A loop glutamate, ringed by polar and charged side chains of an antibody Fv, is the most distinctive residue of this site on a chordate FHA domain-containing protein.

Target sequence: MKGYLKTTGWVFKLQAETTTVGTHRDCDLCLQNGGVEEHHALIEWSKSEPCFVLSDLNSAHGTYVNDCRIHNAAVRLTPGDELHFGYGGSTYQLAVESPSMSDIIYKLSICV

Starting Fv: VH: QVQLVQSGAELKKPGSSVKVSCKASGYTFTIYNINWVKQAPGQGLEWIGRILPYHDETHYNQDFKDKATLTVDKSTNTAYMELSSLRSEDTAVYYCARNHKGGGLDWGQGTLVTVSS VL: DIQMTQSPSTLSASVGDRVTITCKASENIDEYLSWYQQKPGKAPKLLIYGADELHTGVPSRFSGSGSGTDFTLTISSLQPDDFATYYCGQYYSYDRTFGQGTKVEVK

In silico complex, binder last:
């Protein structure tokens, strides 16, 4: 329903329908780190599961869930799962509720 | 250039069906939802449903789940909406619309479907 | 479903007027609201997404504001090209819903 990708000092709200991930300017989550394709991955809400589903769009350098590569495949996500795309980028943790102020403050303290 | 080009106007009799096409170009067809929206004469906008071509994943407004069927043909970058058991209240302009970045919609030109005896 | 209620239904205005249209959601939709302009015989055209983000190519006299349940579209100085019907639409929930529309007409 409501989903968030949390990383150090930053939170990205997932779309209710789909969230596109890639380097293309039209992507919802626009990443610039290495090994990210123009259209790299999709995150969607599946009512029938029900959960967020992450699909790798046949990326050359991979889409990862908890450090396990998913290659040209789709996987069900669980709150707390850690995602990364390509190499050298941020790790995003899936949350399914609004991040609290203590979550934000904790992450900033660790990075600072 | 992103374009959604819909099929031409249809004149149909009650009880028949119609299939409206929406040909997409200028973007990666498979990863963006195509929404369908009804606008009856002189009325507002009513969301029918959407389809994600990547999985053929559909989601329907409950009011349309027995009326509309959404499909795609990925080889021709074309989305389809079929309306069954047509009645006079199905007379409307039907739009296809692609998800824009940030959740807004980019619209096709619309297809008038007229249902009359 | 989340109901979207626009007001007013019809608005008479002159070129140069400041025009304000409101949209109320039946429940919290955060900032997941878009505004569309529709002229007779034409498809709707995206003006604003995310409640306040101006779509590329839309004149700066258009602005949006609000979050939660109360949203506003403002045209700071109405131009002849702005006489049209305006719709809000939410995409917070799984289903999209639209307001009933506001017709902005001459006078």
């Amino acid at each position: 329903m409501k989903g968030y990708l949390k990383t150090t000092g930053w939170v990205f709200k997932l779309q209710a329908e789909t969230t596109t991930v890639g380097t293309h300017r039209d992507c919802d989550l626009c990443l610039q780190n290495g090994g990210v394709e123009e259209h790299h991955a999709l995150i969607e809400w599946s009512k029938s599961e029900p959960c967020f589903v992450l699909s790798d769009l046949n990326s050359a350098h991979g889409t990862y869930v908890n450090d396990c590569r998913i290659h040209n495949a789709a996987v069900r996500l669980t709150p707390g799962d850690e995602l990364h795309f390509g190499y050298g980028g941020s790790t995003y943790q899936l949350a399914v509720e609004s991040p609290s102020m203590s979550d934000i403050i904790y992450k900033l303290s660790i990075c600072v | 250039q992103v374009q959604l080009v819909q099929s031409g106007a249809e004149l149909k009799k009650p009880g028949s069906s119609v299939k409206v096409s929406c040909k997409a170009s200028g973007y990666t067809f498979t990863i963006y939802n195509i929404n369908w929206v009804k606008q009856a004469p002189g009325q507002g906008l009513e969301w029918i449903g959407r389809i994600l071509p990547y999985h053929d994943e559909t989601h329907y407004n409950q009011d349309f789940k027995d009326k509309a069927t959404l499909t795609v043909d990925k080889s021709t970058n074309t989305a389809y909406m079929e309306l069954s058991s047509l009645r006079s209240e199905d007379t409307a302009v039907y739009y296809c619309a692609r998800n824009h970045k940030g959740g807004g919609l980019d619209w096709g030109q619309g297809t008038l479907v007229t249902v009359s005896s | 479903d989340i109901q979207m209620t626009q007001s007013p239904s019809t608005l008479s205005a002159s070129v140069g007027d400041r025009v304000t249209i409101t949209c109320k959601a039946s429940e919290n939709i955060d900032e997941y609201l878009s505004w569309y302009q529709q002229k007779p015989g034409k498809a709707p055209k995206l003006l604003i997404y995310g409640a306040d983000e101006l779509h590329t190519g839309v004149p700066s006299r258009f602005s949006g504001s609000g979050s939660g349940t109360d949203f506003t579209l403002t045209i700071s100085s109405l131009q002849p090209d702005d006489f049209a019907t305006y719709y809000c639409g939410q995409y917070y929930s799984y289903d999209r819903t639209f307001g009933q529309g506001t017709k902005v007409e001459v006078k």

Binder positions carry H: for the heavy chain or L: for the light chain, numbered sequentially along each. Unprefixed residues belong to the target. Every structure and outcome here is computed: a prediction decides each verdict, and nothing is measured.

At the start, that glutamate, E17, forms salt bridges with H:R50 and L:R96 and a hydrogen bond with H:N99. Each trial is compared with the current lead, initially the starting Fv.

## Trial 1

Problem: Verdict on H to F at position H:55 with Y to E at position L:94?

Solution: Predicted to be strongly detrimental, so neither is kept. In the lead, H:H55 in CDR-H2 grazes E44 and S55, while L:Y94 in CDR-L3 rests against W45 and K47. Both swaps change the local polarity, but the variant cannot be placed reliably, so its contacts offer no explanation.

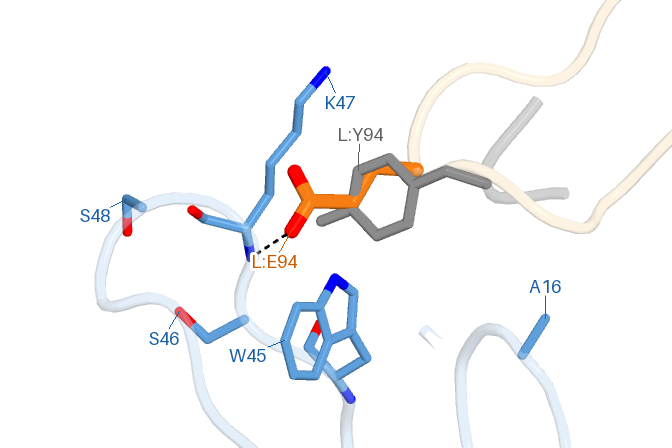
Y to E at position L:94 near W45 and K47, with the old side chain gray, the new one orange and target residues blue. Each close-up shows one of several predicted models, with close polar atoms joined by dashes; the text goes by what most predictions agree on, which may be fewer bonds.

## Trial 2

Problem: Can I order T to D at position H:28 with H to F at position H:55 without worrying about losing binding?

Solution: No, predicted binding drops sharply, and the lead stands. H:T28 in CDR-H1 normally hydrogen-bonds to H39; the variant's placement is uncertain. Phenylalanine at H:55 now appears in two large losses, perhaps because it cannot hydrogen-bond to its polar neighbours, though it is never tested alone.

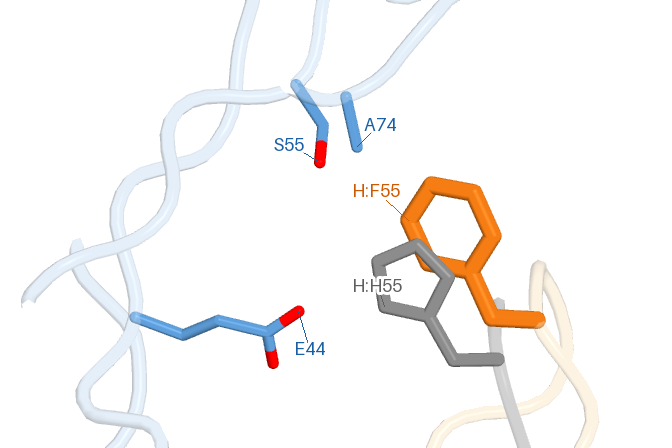
H to F at position H:55, with E44, S55 and A74.

## Trial 3

Problem: Would R to W at position H:50, Y to N at position L:32 and Y to R at position L:92 change how the Fv binds?

Solution: Yes, it is predicted to bind more weakly, and the swaps are dropped. They remove an arginine paired with E17 and the tyrosines lying against K13 and K2. A new arginine might also repel K2, but there is no dependable model of the complex to check.

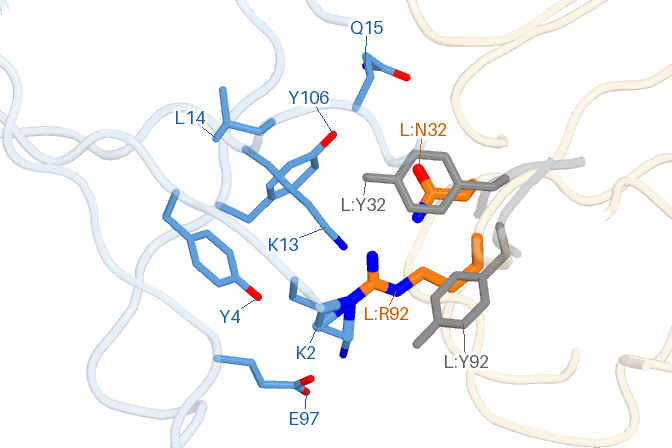
Y to R at position L:92 and Y to N at position L:32, with K2, Y4 and K13.

## Trial 4

Problem: Verdict on N to H at position H:35 with Y to M at position L:94?

Solution: Neutral in prediction, so the lead stays. Histidine only brushes E17, as the asparagine did. Methionine keeps the contact with W45 but not K47, suggesting that another large, uncharged side chain can serve here. H:R50 also loses its salt bridge to E17, with no evident net cost.

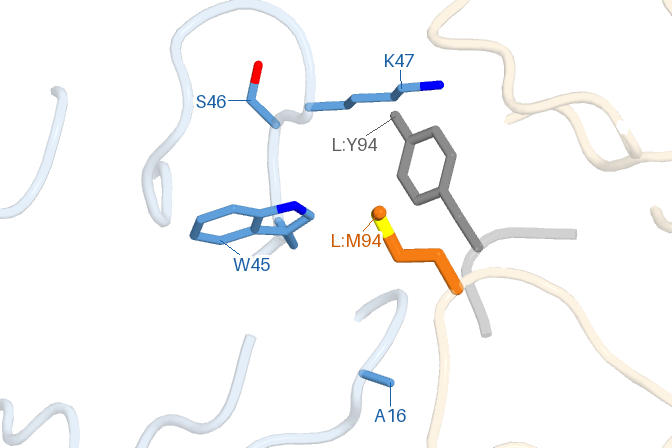
Y to M at position L:94, with A16, W45 and K47.

## Trial 5

Problem: Can I order Y to K at position H:54 with Y to R at position L:94 and expect binding to survive?

Solution: No, binding is predicted to fall steeply, and neither is kept. H:Y54 normally covers L42, S55 and L57, a largely nonpolar patch unlikely to welcome lysine. Arginine at L:94 could repel K47. Both explanations are inferences, since no reliable bound arrangement emerges.

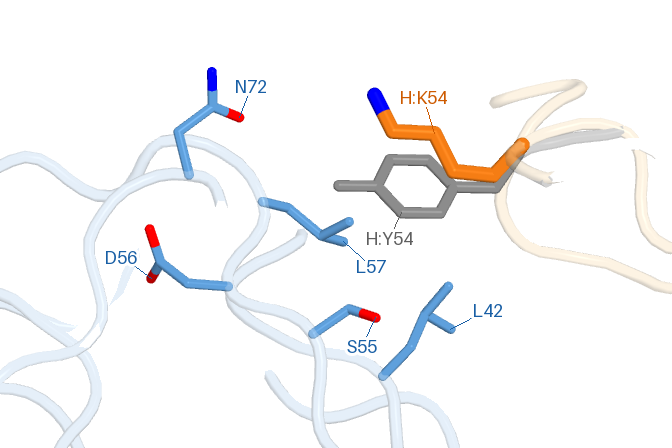
Y to K at position H:54, laid onto the earlier design's pose, with L42, S55 and L57.

## Trial 6

Problem: Would Y to N at position H:32 with D to K at position L:30 alter binding?

Solution: Yes, predicted binding is far weaker, and the lead is unchanged. H:32 gives up the ring that sits against T20, and L:30 in CDR-L1 trades an acid paired with K13 for a like charge. Repulsion is plausible, but the variant's position on the target is unresolved.

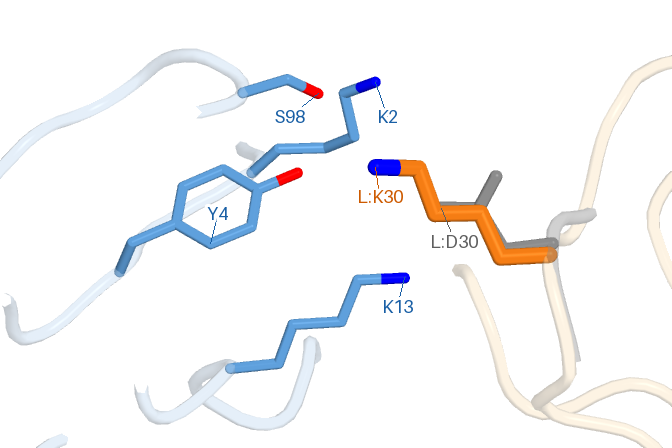
D to K at position L:30, laid onto the earlier design's pose, with K2, Y4 and K13.

## Trial 7

Problem: Verdict on H to V at position H:100 with E to D at position L:31?

Solution: Predicted to be beneficial, and both enter the current lead. Valine in CDR-H3 lightly touches D28, where histidine had no stable contact. The shorter acid at L:31 loses its salt bridge and merely skims K13, while H:Y54 loses contact with S55. These contacts do not explain the gain.

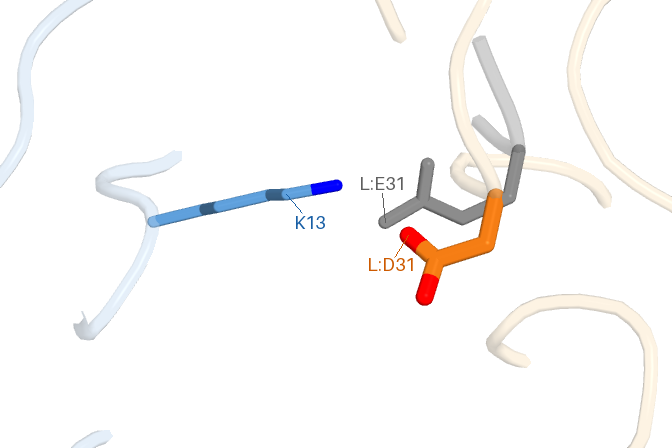
E to D at position L:31, with K13.

## Trial 8

Problem: Can I order I to L at position H:31, Y to H at position H:32 and R to S at position H:50 without risking binding?

Solution: No, predicted binding drops, so none is kept. Leucine retains H39 and exchanges L42 for L57. Histidine only grazes T20 and D26, and serine replaces the E17 salt bridge with a hydrogen bond. H:K101 and H:G102 also lose hydrogen bonds to the R25 backbone and D28. New contacts from H:T28 to H39 and L:Y94 to E17 apparently cannot compensate.

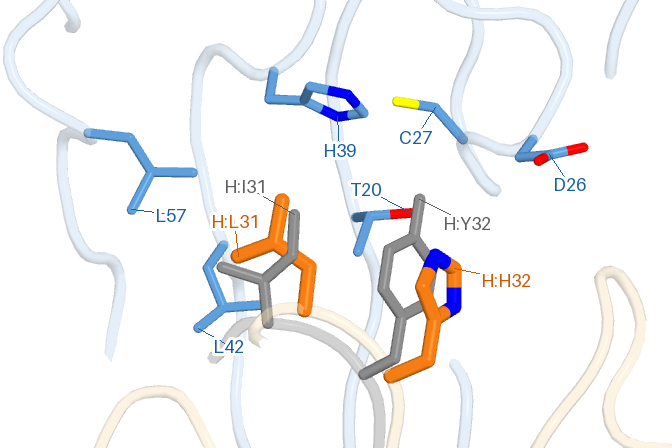
I to L at position H:31 and Y to H at position H:32, with T20, H39, L42 and L57.

## Trial 9

Problem: Would N to F at position H:99, G to S at position H:103 and Y to F at position L:32 make a difference?

Solution: Yes, much weaker binding is predicted, and the lead stands. The phenylalanines cannot make the side-chain hydrogen bonds that H:N99 makes to E17 and L:Y32 to the L14 backbone. Serine adds bulk near Q15. Lost polar pairing may contribute, but the variant has no trustworthy placement.

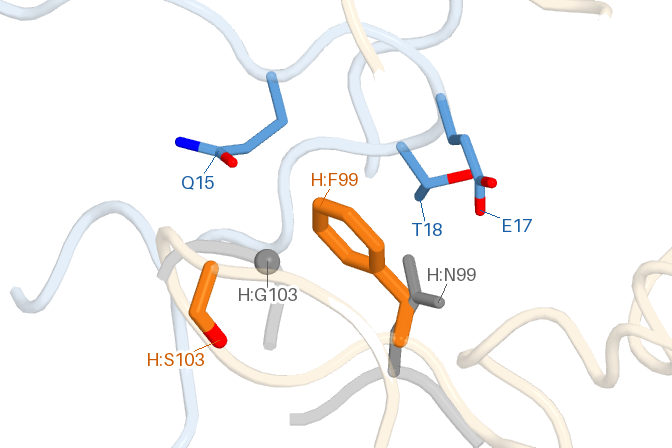
N to F at position H:99 and G to S at position H:103, with Q15, E17 and T18.

## Trial 10

Problem: Verdict on N to P at position H:33 with E to H at position H:57?

Solution: Detrimental in prediction, so both are set aside. Proline leans against T18 but cannot donate the asparagine's hydrogen bond, and the H:G102 backbone loses its bond to D28. Histidine removes a like-charge pairing with E44, and H:I31 gains contact with T20. The lost hydrogen bonds may outweigh these benefits.

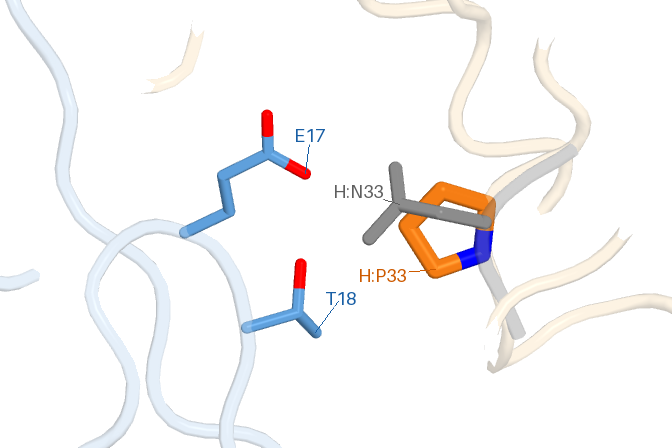
N to P at position H:33, with E17 and T18.

## Trial 11

Problem: Can I order K to P at position H:101 with G to V at position H:103 without worrying about binding?

Solution: No, a large drop is predicted, and the lead stays. H:K101 normally hydrogen-bonds to the R25 backbone and lies along D26 and C27. Proline lacks that reach, and valine adds bulk near Q15. Either could distort CDR-H3, though the complex is too uncertain to tell.

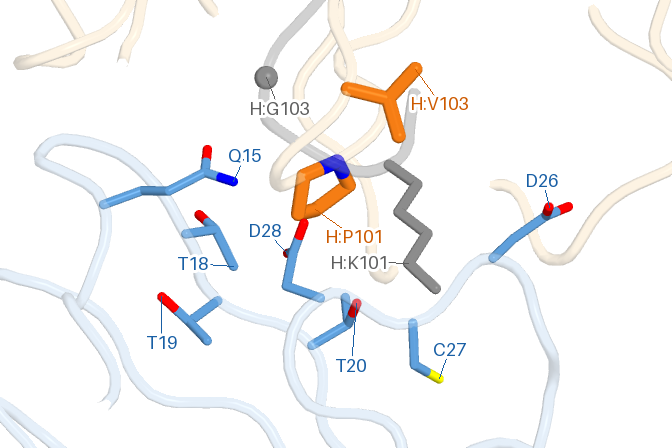
K to P at position H:101 and G to V at position H:103, laid onto the earlier design's pose, with Q15, D26, C27 and D28.

## Trial 12

Problem: Would Y to L at position H:54 with N to R at position H:99 change binding?

Solution: Yes, it is predicted to be stronger, and both swaps are carried forward. Asparagine bonded only to E17; arginine forms salt bridges with E17 and D28 and hydrogen bonds with Q15 and the T18 backbone. H:N35 now bonds to E17 and L:Y94 meets M1, although H:G102 loses its D28 bond. Leucine only brushes L42, giving up L57. A long cation between two acids is the likelier source of the gain, but is not tested alone.

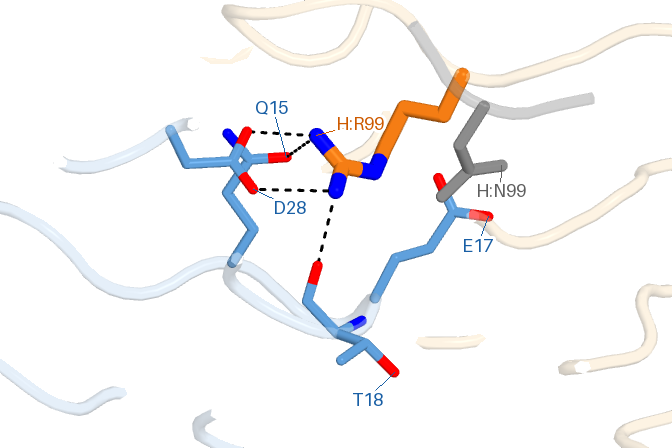
N to R at position H:99, with Q15, E17, T18 and D28.

## Trial 13

Problem: Verdict on Y to F at position H:32 with R to I at position H:50?

Solution: Strongly detrimental by prediction, so neither is kept. Phenylalanine preserves the T20 contact, whereas isoleucine sits against E17 without balancing its charge, making it the likelier cause. L:Y94 also trades its M1 contact and W45 hydrogen bond for contact with K47. Added bonds from H:H55 to S55 and H:G102 to D28 do not rescue the design.

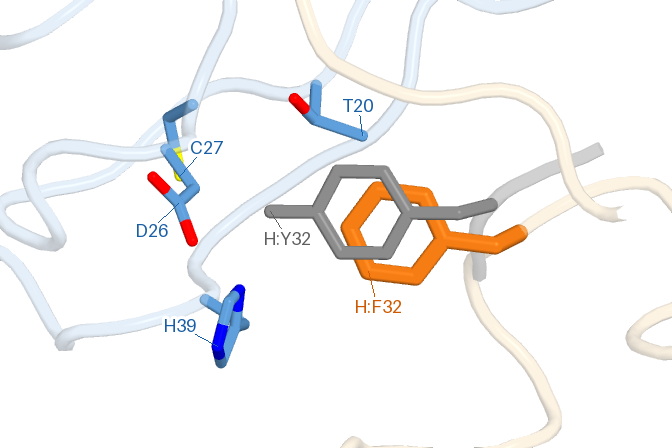
Y to F at position H:32, with T20, D26 and H39.

## Trial 14

Problem: Can I order N to T at position H:33, D to N at position L:31 and Y to D at position L:32 without losing binding?

Solution: Yes, predicted binding improves, and all three join the current lead. Threonine shifts the hydrogen bond from T18 to E17. L:31 still just skims K13, while L:D32 forms a salt bridge with it, replacing the tyrosine's ring contact and bond to the L14 backbone. H:L52 gains L42 and E44, and H:H55 bonds to S55, while H:I31 leaves L42 and L:Y94 loses its M1 contact and W45 bond. Better pairing of E17 and K13 may underlie the joint gain.

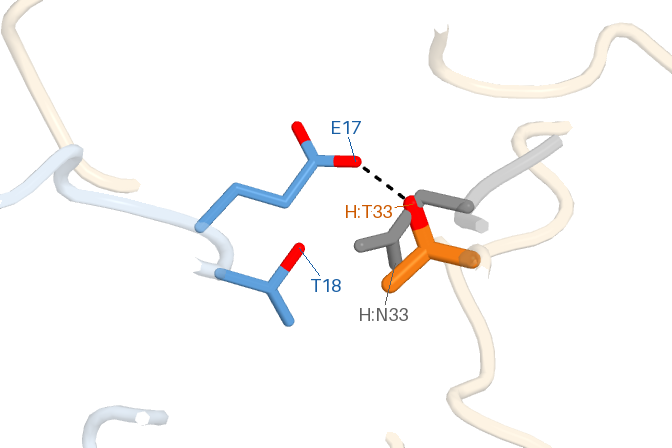
N to T at position H:33, with E17 and T18.

## Trial 15

Problem: Would L to Y at position H:52 with D to E at position L:30 leave the Fv binding any differently?

Solution: No, predicted binding is essentially unchanged, so the lead stays. Tyrosine keeps E44 and trades T18 and L42 for contact with E17, including a backbone hydrogen bond. Glutamate preserves the K13 salt bridge and adds a bond to Y4. Elsewhere H:E57 bonds to S46, but H:H55 loses its bond to E44. The exchanges seem to balance.

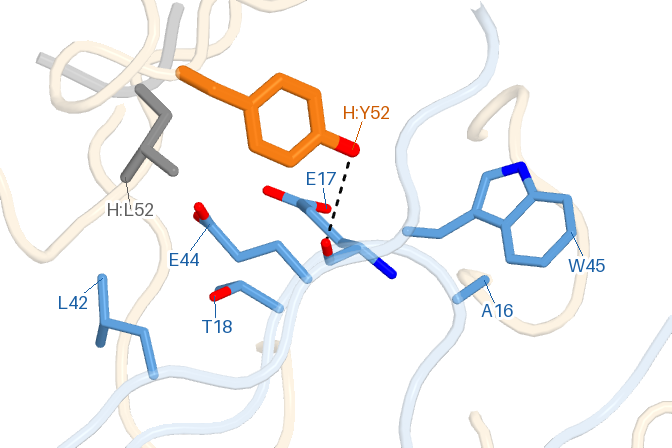
L to Y at position H:52, with E17, T18, L42 and E44.

## Trial 16

Problem: Verdict on G to T at position H:102, D to N at position L:30 and Y to F at position L:91?

Solution: Predicted to be detrimental, so none is kept. Threonine touches L108 but loses the glycine's backbone bond to D28. Asparagine forfeits the K13 salt bridge, and phenylalanine only grazes Q15, where tyrosine sat firmly. H:N35 loses its E17 bond, although H:R99 gains interactions with E17 and T18. The lost polar pairs probably share the blame.

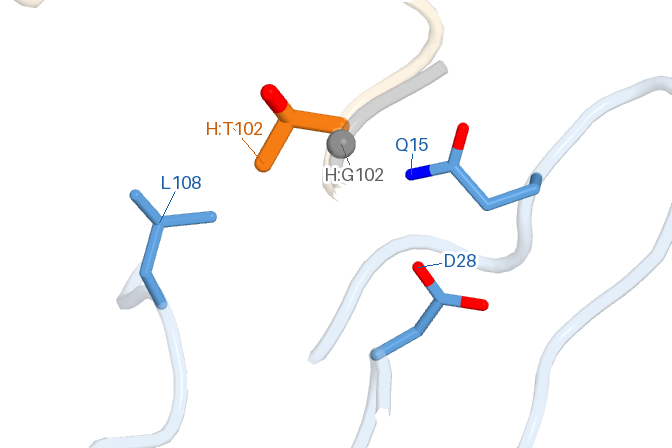
G to T at position H:102, with Q15, D28 and L108.

## What the target wants

The best design comes from trial 14. It is predicted to bind far better than the start, with moderate confidence in the modelled interface. It carries H:T33, H:L54, H:R99, H:V100, L:N31 and L:D32.

Final Fv: VH: QVQLVQSGAELKKPGSSVKVSCKASGYTFTIYTINWVKQAPGQGLEWIGRILPLHDETHYNQDFKDKATLTVDKSTNTAYMELSSLRSEDTAVYYCARRVKGGGLDWGQGTLVTVSS VL: DIQMTQSPSTLSASVGDRVTITCKASENIDNDLSWYQQKPGKAPKLLIYGADELHTGVPSRFSGSGSGTDFTLTISSLQPDDFATYYCGQYYSYDRTFGQGTKVEVK

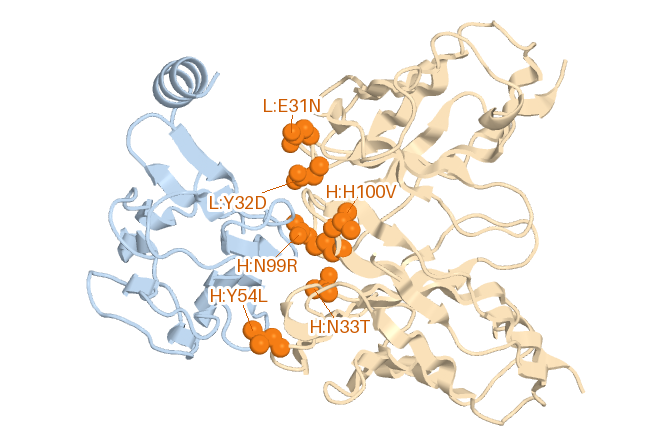
The whole final complex, with the target pale blue, the binder pale orange and side chains that differ from the start as orange spheres.

The predictions favor surrounding E17 with cations and hydrogen-bond donors: arginines at H:50 and L:96, threonine at H:33 and asparagine at H:35. Arginine at H:99 lies against E17 and pairs with D28. Lysine at H:101 and glycine at H:102 hold the R25 to D28 loop. K13 is best met by acids, D or E at L:30 and D at L:32.

Around this polar core, the models favor nonpolar or aromatic side chains at H:31, H:32, H:52 and L:94, against L57, T20, L42 and W45 respectively. Histidine at H:55 supplies hydrogen bonds to E44 and S55, and tyrosines at L:91 and L:92 cover Q15 and K2.

The predictions argue against replacing H:R50 or H:Y32, removing the acid at L:30, placing charge at L:94, and using lysine at H:54, phenylalanine at H:55 or H:99, proline at H:33 or H:101, or larger residues for the glycines at H:102 and H:103. Every swap comes with companions, so these preferences remain inferences from combinations.